# A nanobody against ribosomal protein bL17

## The target and its site

The target was bL17, a protein of the large ribosomal subunit, from an unclassified member of the Elusimicrobiota; the sequence used may be a single domain of it.

Target sequence: MIKNRGSRKLSVTSAHRRSLLRNLATSLFLHEKITTTLAKAKEVSGFSERLITVAGRKDVNAKRAVAKEISNKEVMKKLFEVLVPRYEGRKGGFTRIYKLGTRKGDRASTAIIQLLA

The binder was a nanobody, a single-domain antibody. Its residues are numbered sequentially along the chain shown, not by an antibody scheme.

Starting nanobody: QVQLVESGGGSVQAGGSLRLSCAASGVTIRDYSMGWFRQAPGKQREFVAAITSGDGKTYYADSVKGRFTITRDNAKNTMYLQMDSLKPEDTAVYYCNAVSLGRGYNLKNYWGQGTQVTVSS

Predicted complex (target, then binder):
Amino acid sequence: MIKNRGSRKLSVTSAHRRSLLRNLATSLFLHEKITTTLAKAKEVSGFSERLITVAGRKDVNAKRAVAKEISNKEVMKKLFEVLVPRYEGRKGGFTRIYKLGTRKGDRASTAIIQLLA
Amino acid sequence: QVQLVESGGGSVQAGGSLRLSCAASGVTIRDYSMGWFRQAPGKQREFVAAITSGDGKTYYADSVKGRFTITRDNAKNTMYLQMDSLKPEDTAVYYCNAVSLGRGYNLKNYWGQGTQVTVSS
């Protein structure tokens, strides 16, 4: 018998994780450098780079697709009008993660994630 | 025909200043976000500064914050980059860029041909 394990929990967890990624990506685009846990930095790196790639397509739906993830109007404008031209012609790798390590007695790894220039 | 023409480049000693201009024709720069980029020999083009359409918000690369200032003059249809406290590592070809997300979500994106800046010790 397959247990109905966490269908409601998985749905809430997925929405929470998506909301977290959206907030982190918004902060990263706005500030271009944020400090977070290493795990979150790795997740937002992939998410943010995918958003930049989508924004840079010649697809007429790029703005609509990105708008599903980024609601901040200032960040939307910056993404399309400042960040997309920055990475034009680049083969990927729009972010860099710098591991800050763990503090003594603290097991959580922290990292800086930064947009490259 | 859209045209972006950079000028004001040249040679200067470290610590000096230059002002770059980007004169636009075929577009009204008020409707565009404008940017400066630079490329040194053998390196990838890198972001320097940008100023957005409408609200005029400015953005700077960390390497130039406090030394460079981007401005625009909508009446002259020209963008500027004031570069102060120049360093040898600022040596590069500088390009201007104009971007607008047009109707129908088509990105309009134009580049100038570049102007050389050389900073000597």
């Amino acid at each position: 018998m397959i247990k109905n394990r966490g269908s409601r929990k998985l749905s809430v967890t997925s929405a929470h994780r998506r909301s977290l990624l959206r907030n982190l990506a918004t902060s990263l685009f706005l500030h271009e450098k944020i400090t977070t846990t290493l795990a979150k930095a790795k997740e937002v790196s992939g998410f943010s780079e995918r958003l930049i790639t989508v924004a840079g397509r010649k697809d007429v739906n790029a703005k609509r697709a990105v708008a599903k993830e980024i609601s901040n109007k200032e960040v939307m404008k910056k993404l399309f009008e400042v960040l997309v031209p920055r990475y034009e012609g680049r083969k990927g790798g729009f972010t860099r993660i710098y591991k800050l390590g763990t503090r003594k007695g603290d097991r959580a790894s922290t990292a800086i994630i930064q947009l490259l220039a | 025909q859209v045209q972006l023409v950079e000028s004001g480049g040249g040679s200067v000693q470290a610590g000096g200043s230059l002002r770059l201009s980007c004169a636009a024709s075929g577009v009204t720069i008020r409707d565009y976000s404008m940017g400066w980029f630079r490329q040194a020999p053998g390196k990838q083009r890198e972001f320097v500064a940008a100023i957005t359409s409408g609200d005029g918000k400015t953005y700077y690369a960390d390497s130039v914050k406090g030394r460079f200032t981007i401005t625009r003059d909508n009446a002259k249809n020209t963008m500027y980059l004031q570069m102060d406290s120049l360093k040898p590592e600022d040596t590069a070809v500088y390009y201007c860029n104009a971007v607008s997300l047009g109707r129908g979500y088509n990105l309009k994106n134009y580049w100038g041909q570049g102007t050389q800046v050389t900073v000597s010790s």

All structures, gains, losses and neutral effects described here are computer predictions; none was measured.

The modelled site centred on target helix residues from Glu74 to Arg86, with Glu88 and Arg90 in a loop beside them. It mixed acidic, basic and greasy side chains. In the starting model, the binder's CDR1 met the target's Glu81 through Ser33. CDR2 offered Lys57 to Glu74, Ser53 to Lys77, and Ala50 and Tyr59 to Val82. CDR3 reached Phe80, Pro85 and Val60, while the framework residues Phe37, Arg45 and Phe47 covered Pro85, Arg86, Glu88 and Arg90. Each variant was built on the running best, which changed only when a variant was predicted to be better.

## Ser33 and its neighbours at Glu81

Tyrosine in place of the binder's Ser33, on the target: probable impairment, and a large one. The running best stayed as it was. Ser33 had hydrogen-bonded to the target's Glu81 and lain against it; with tyrosine, the model no longer placed the residue reliably. Tyrosine is much bulkier than serine, so lack of room is a plausible cause.

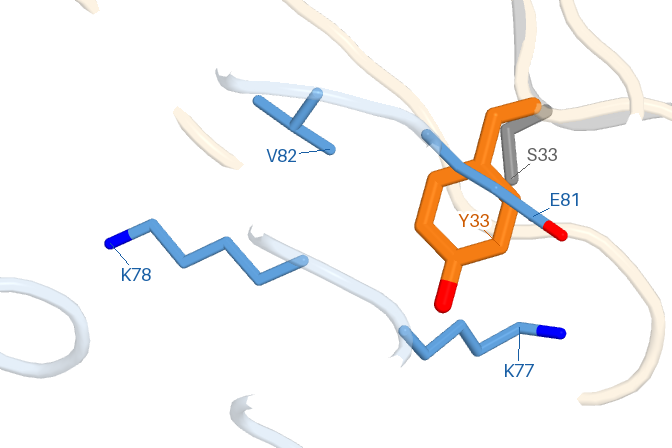
Tyrosine in place of Ser33, laid onto the earlier design's pose, with the old side chain gray, the new one orange, and target residues Lys77, Lys78, Glu81 and Val82 blue. Each close-up shows one of several predicted models, with close polar atoms joined by dashes; the discussion ignores those that don't recur across predictions.

Next came leucine in place of the binder's Tyr105, in CDR3. This variant's predicted affinity for the target was maintained, at about the level of the running best, which was kept. Tyr105 had rested on the target's Val60, and leucine made only glancing contact there. Elsewhere, the binder's Phe47 picked up the target's Ala117. The tyrosine's ring was perhaps adding little.

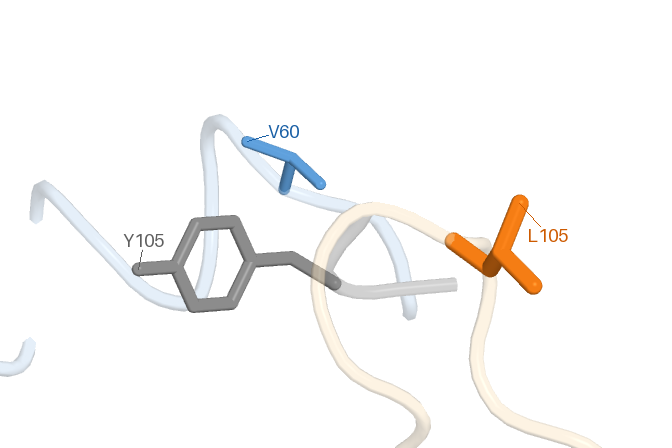
Leucine in place of Tyr105, with the old binder laid onto the new pose and target residue Val60 drawn.

Swap in valine for Lys57 and aspartate for Tyr59, both in CDR2, and the binder ended up a much weaker one by prediction; the running best was retained. Lys57 had formed a salt bridge with the target's Glu74, and Tyr59 had covered Lys78 and Val82. Neither new residue was placed with confidence. Valine cannot pair with Glu74's charge and aspartate has no aromatic surface, but the two effects could not be separated.

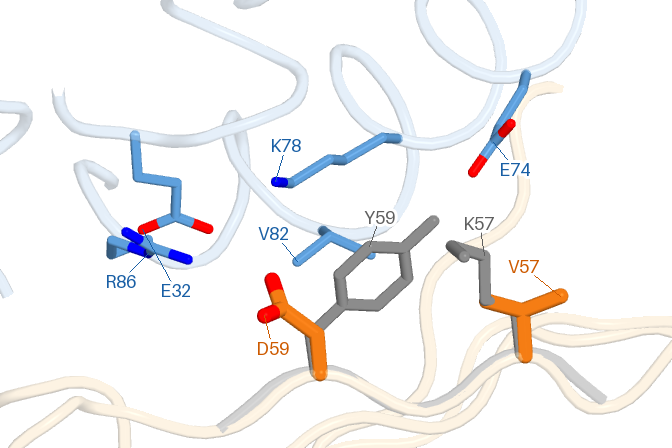
Valine in place of Lys57 and aspartate in place of Tyr59, laid onto the earlier design's pose, with target residues Glu32, Glu74, Lys78, Val82 and Arg86.

What was modeled next was isoleucine in place of Ser33 together with glycine in place of Ala50, and it appeared to impair binding to the target severely. The running best stood. Ser33's contacts with Glu81 and Ala50's contact with the target's Val82 both gave way to uncertain placements. Isoleucine cannot form serine's side-chain hydrogen bond and glycine offers less greasy surface, though this pair did not show which mattered.

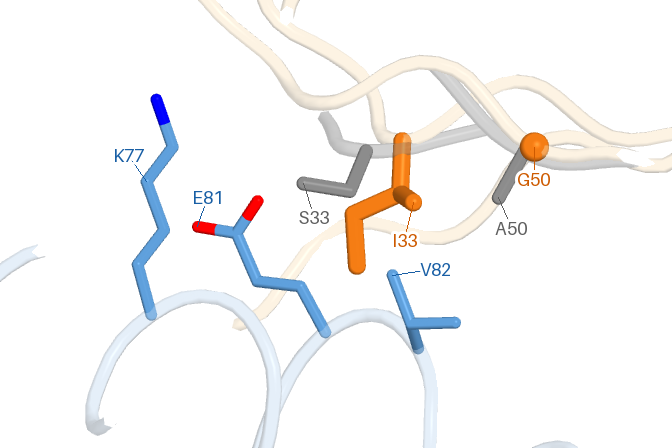
Isoleucine in place of Ser33 and glycine in place of Ala50, near target residues Lys77, Glu81 and Val82.

For asparagine in place of Ser33, the model expected binding to fall steeply, and the running best was kept. Asparagine can still form hydrogen bonds, yet its position opposite Glu81 could not be settled. Being polar was evidently not enough in the model; asparagine's larger size may have counted against it.

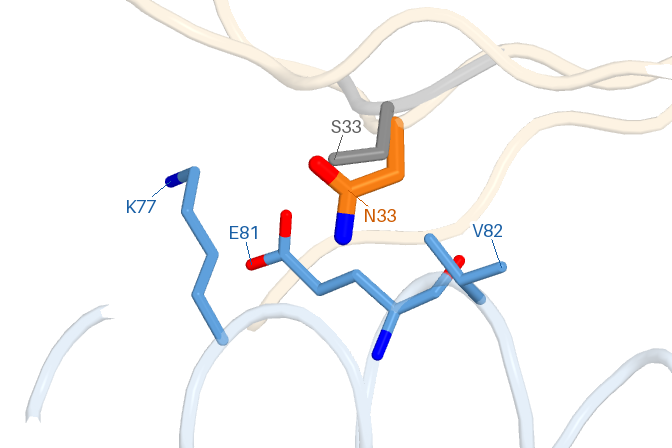
Asparagine in place of Ser33, laid onto the earlier design's pose, with target residues Lys77, Glu81 and Val82.

Aspartate in place of Ser33, on the target: probable impairment, again large, with no change to the running best. The serine's contacts with Glu81 were replaced by an unreliable placement. Aspartate is larger than serine and also brings a negative charge towards a glutamate, which probably made matters worse.

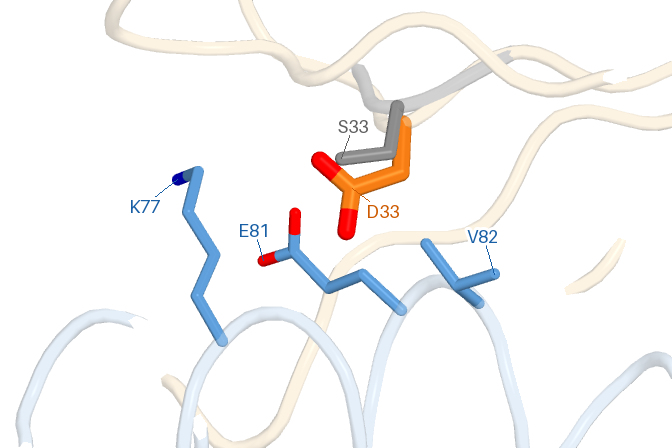
Aspartate in place of Ser33, laid onto the earlier design's pose, with target residues Lys77, Glu81 and Val82.

## The outer part of CDR3, and Ser33 again

The variant with serine in place of the binder's Gly104 kept its predicted affinity for the target, roughly matching the running best, which was not replaced. Neither glycine nor serine held a steady contact with the target, which fits a neutral result. The one gain was at a distance, where the binder's Phe47 touched the target's Ala117.

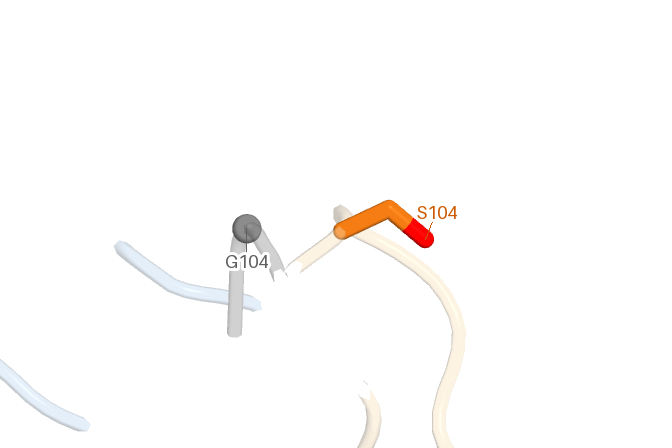
Serine in place of Gly104, with no target residue close enough to be drawn.

Swap in isoleucine for Tyr105 and the binder ended up predicted to bind about like the running best, which was carried on unchanged. The tyrosine's packing on the target's Val60 gave way to a hydrogen bond between the two backbones. As with leucine, losing the aromatic ring seemed to cost little.

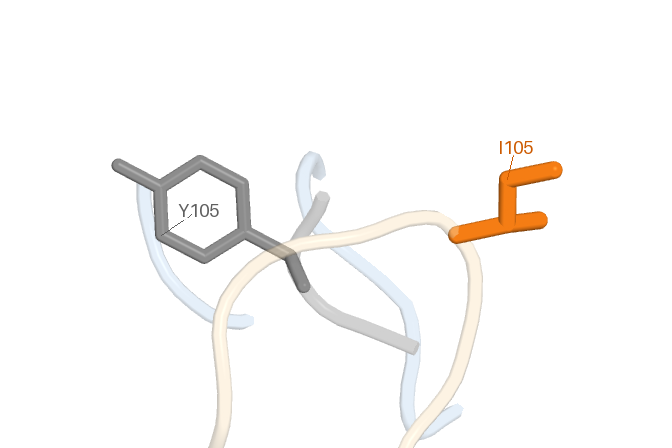
Isoleucine in place of Tyr105, with the old binder laid onto the new pose and no target residue close enough to be drawn.

What was modeled here was isoleucine in place of Ser33, this time alone, and it appeared to impair binding to the target by a wide margin. The running best remained. The contacts with Glu81 were again lost to an uncertain placement, so this replacement was damaging even with Ala50 intact. Isoleucine is both larger than serine and unable to hydrogen-bond through its side chain.

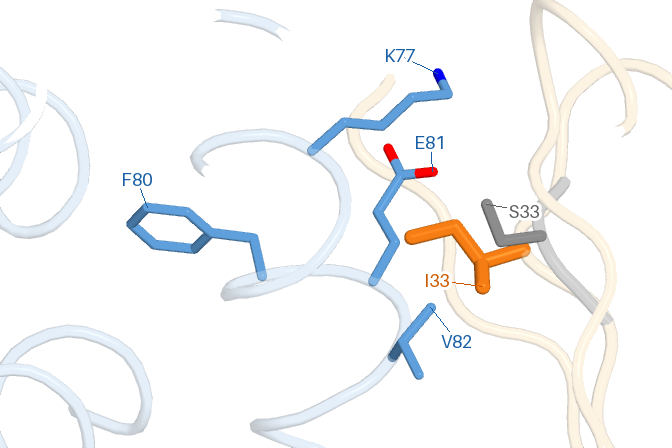
Isoleucine in place of Ser33, laid onto the earlier design's pose, with target residues Lys77, Phe80, Glu81 and Val82.

## CDR2 opposite Glu74 and Lys77

For aspartate in place of the binder's Ser53, the model expected binding to hold at about the same level, so the running best was kept. Ser53's hydrogen bond to the target's Lys77 became a salt bridge, but the new charge also sat near Glu81, which is negative too. Gln44 and Gly104 of the binder gained hydrogen bonds to the target's Gly89 and Lys63. Against that, Ala50 lost Val82, Lys57 lost its salt bridge with Glu74, and Val99 lost Pro85. The gains and losses may simply have offset each other.

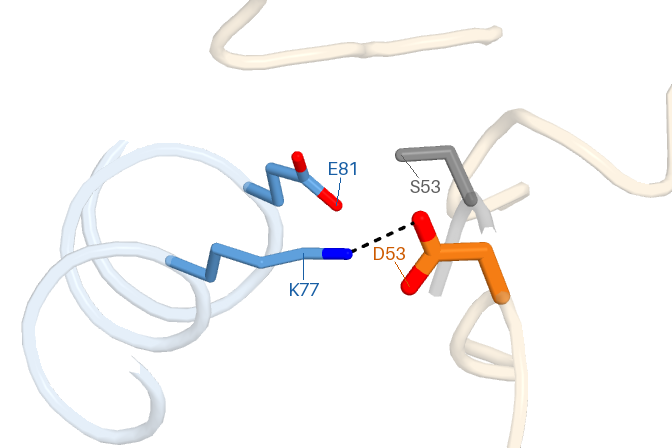
Aspartate in place of Ser53, near target residues Lys77 and Glu81.

Histidine in place of Ser33 with asparagine in place of the binder's Leu101, on the target: probable impairment, and a severe one. The running best was unchanged. Ser33's contacts with Glu81 and Leu101's packing on the target's Lys63 and Phe80 were both replaced by unsettled placements. Histidine is larger than serine and asparagine is less greasy than leucine, but their shares of the loss are unknown.

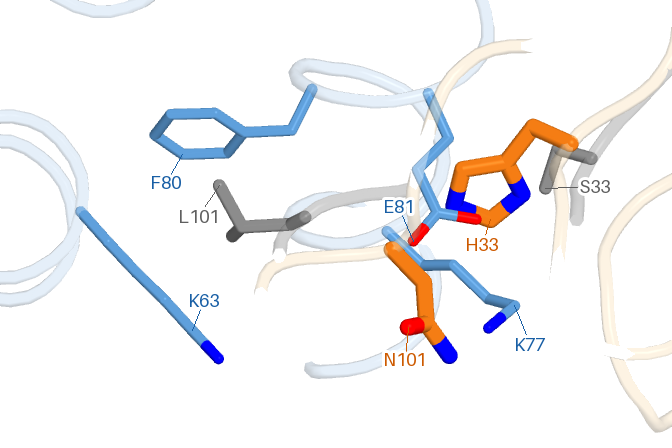
Histidine in place of Ser33 and asparagine in place of Leu101, laid onto the earlier design's pose, with target residues Lys63, Lys77, Phe80 and Glu81.

With asparagine in place of Ser53 and tyrosine in place of Lys57, the variant's predicted affinity for the target decreased, and the running best was kept. Asn53 held on to Lys77 and added a backbone hydrogen bond to it, while the binder's Asp55 gained a salt bridge with the same lysine. Tyr57, however, found no steady partner. Losing the charge pair with Glu74 may have outweighed those gains, although the two replacements were not tested apart.

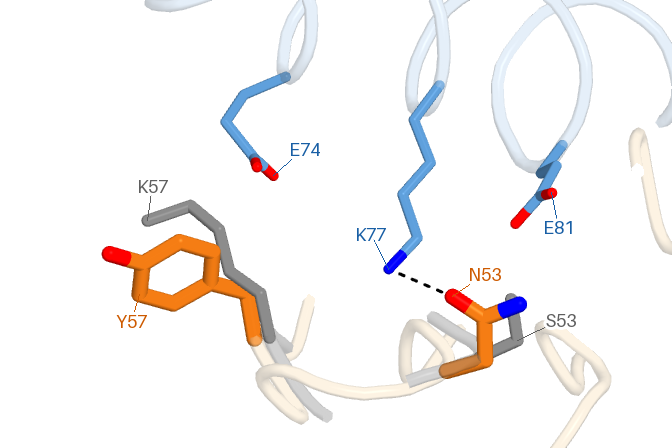
Asparagine in place of Ser53 and tyrosine in place of Lys57, near target residues Glu74, Lys77 and Glu81.

## CDR3 beside Lys58 and Phe80

Swap in tryptophan for the binder's Leu107 and the binder ended up a stronger one by prediction. This variant became the running best. Leu107 had only brushed the target's Phe80 and Val84, whereas Trp107 lay against Lys58. Val99 lost its contact with Glu81, and Leu101 its contact with Lys63. The broad aromatic side chain probably covered more of the target than leucine had.

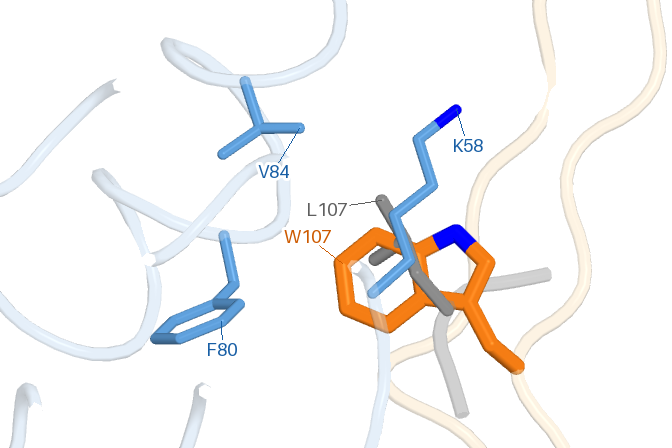
Tryptophan in place of Leu107, near target residues Lys58, Phe80 and Val84.

What was modeled next was threonine in place of Ser33 plus arginine in place of Tyr59, and it appeared to impair binding to the target heavily. The tryptophan variant remained the running best. There, Ser33 had bonded to Glu81's backbone and Tyr59 had covered Lys78 and Val82; neither new residue was placed reliably. Arginine's positive charge near Lys78 looks unfavourable, but threonine may have done harm too.

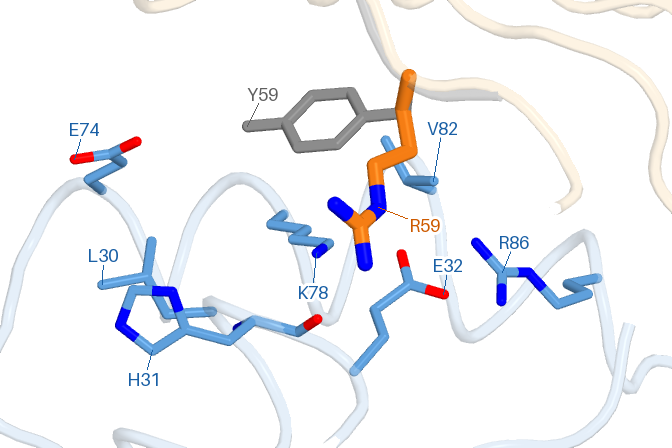
Arginine in place of Tyr59, from the variant that also carried threonine in place of Ser33, laid onto the earlier design's pose, with target residues Leu30, His31, Glu32, Glu74, Lys78, Val82 and Arg86.

For arginine in place of Tyr105 and glycine in place of Asn106, the model expected binding to rise, and this variant became the running best. The contacts do not explain why. Tyr105's packing on Val60 disappeared, neither new residue held a steady contact, and both Ser53's hydrogen bond to Lys77 and Leu101's packing on Phe80 were lost. The credit cannot be divided between the two replacements.

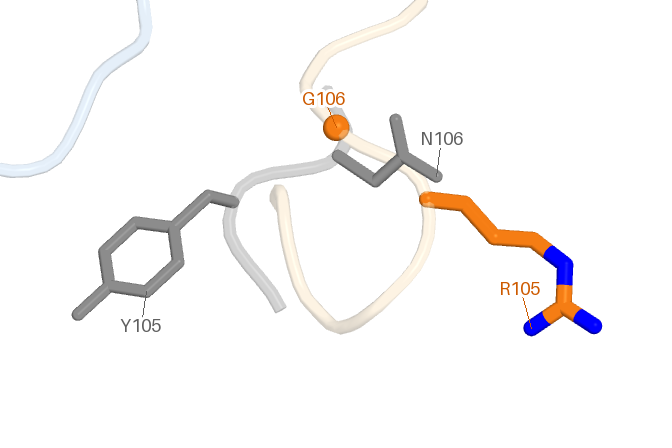
Arginine in place of Tyr105 and glycine in place of Asn106, with the old binder laid onto the new pose and no target residue close enough to be drawn.

Asparagine in place of Lys57 with leucine in place of Trp107, on the target: probable impairment. The running best was kept. Asn57 exchanged the salt bridge with Glu74 for a hydrogen bond. Leu107 still packed on Lys58 and Phe80 and added a backbone-to-backbone hydrogen bond with Lys58. Ser33, Ser53 and Val99 gained contacts with Glu81 or Lys77, while Phe47 lost Ala117. Leucine's smaller, non-aromatic surface may have contributed, but the pair alone could not show it.

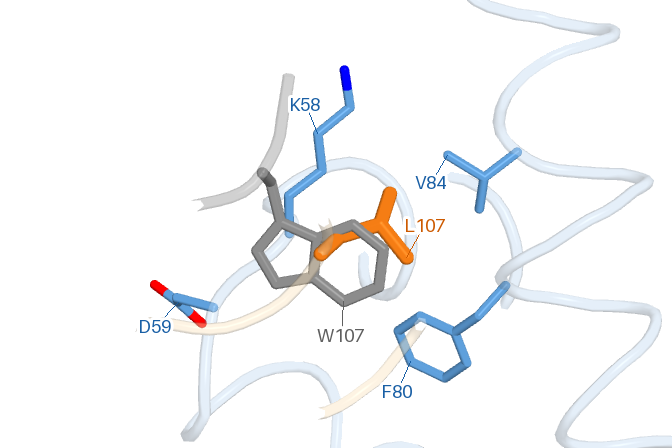
Leucine in place of Trp107, from the variant that also carried asparagine in place of Lys57, near target residues Lys58, Asp59, Phe80 and Val84.

The variant with leucine in place of Trp107 alone also showed a decrease in predicted affinity for the target, so the running best held. Leu107 made the same contacts as in the previous variant, and Asp55 lost its salt bridge with Lys77. This replacement was therefore costly by itself, probably because leucine offers less surface than tryptophan.

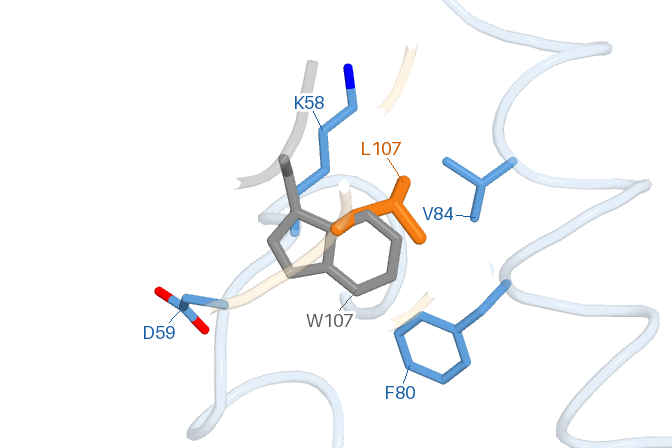
Leucine in place of Trp107, near target residues Lys58, Asp59, Phe80 and Val84.

## What this target wants from a binder

The best design overall carried Arg105, Gly106 and Trp107, and was predicted to be better than the starting nanobody.

Final nanobody: QVQLVESGGGSVQAGGSLRLSCAASGVTIRDYSMGWFRQAPGKQREFVAAITSGDGKTYYADSVKGRFTITRDNAKNTMYLQMDSLKPEDTAVYYCNAVSLGRGRGWKNYWGQGTQVTVSS

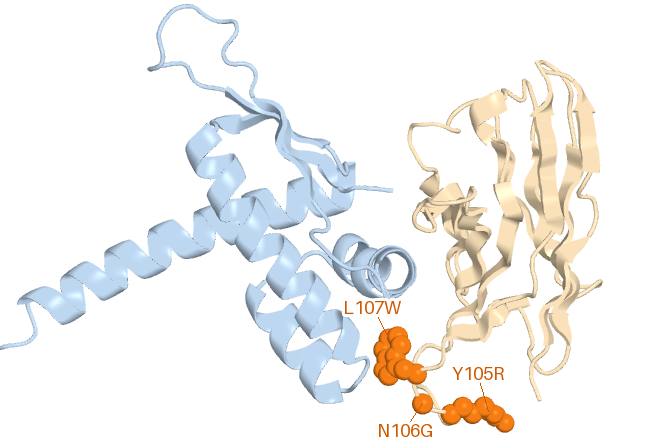
The whole final complex, with the target pale blue, the binder pale orange, and the side chains that differ from the start as orange spheres.

The predictions favor keeping serine at position 33, where it is small and can hydrogen-bond to the target's Glu81. Tyrosine, asparagine, aspartate and isoleucine each did large damage alone; histidine and threonine failed only in company, so their own effects are less certain. Every one of them is larger than serine.

At position 107, they favor a broad aromatic side chain against Lys58 and Phe80. Tryptophan beat leucine when introduced, and lost ground when removed.

In CDR2, a positive residue at 57 suits Glu74 and an aromatic one at 59 suits Lys78 and Val82, but both lessons are tentative. Replacements there were always tested in pairs, and the aspartate variant at 53 held its level without the Glu74 salt bridge. Position 53 itself tolerated aspartate. Small Ala50 against Val82 and greasy Leu101 near Phe80 are reasonable to keep, though neither was tested alone.

The outer part of CDR3 was more forgiving. Leucine and isoleucine at 105 and serine at 104 were all neutral, and arginine at 105 with glycine at 106 helped as a pair for reasons the contacts do not show. The framework contacts of Phe37, Arg45 and Phe47 persisted in the final model, but no replacement tested them.

Above all, the predictions favor avoiding bulk at position 33 and trimming at position 107.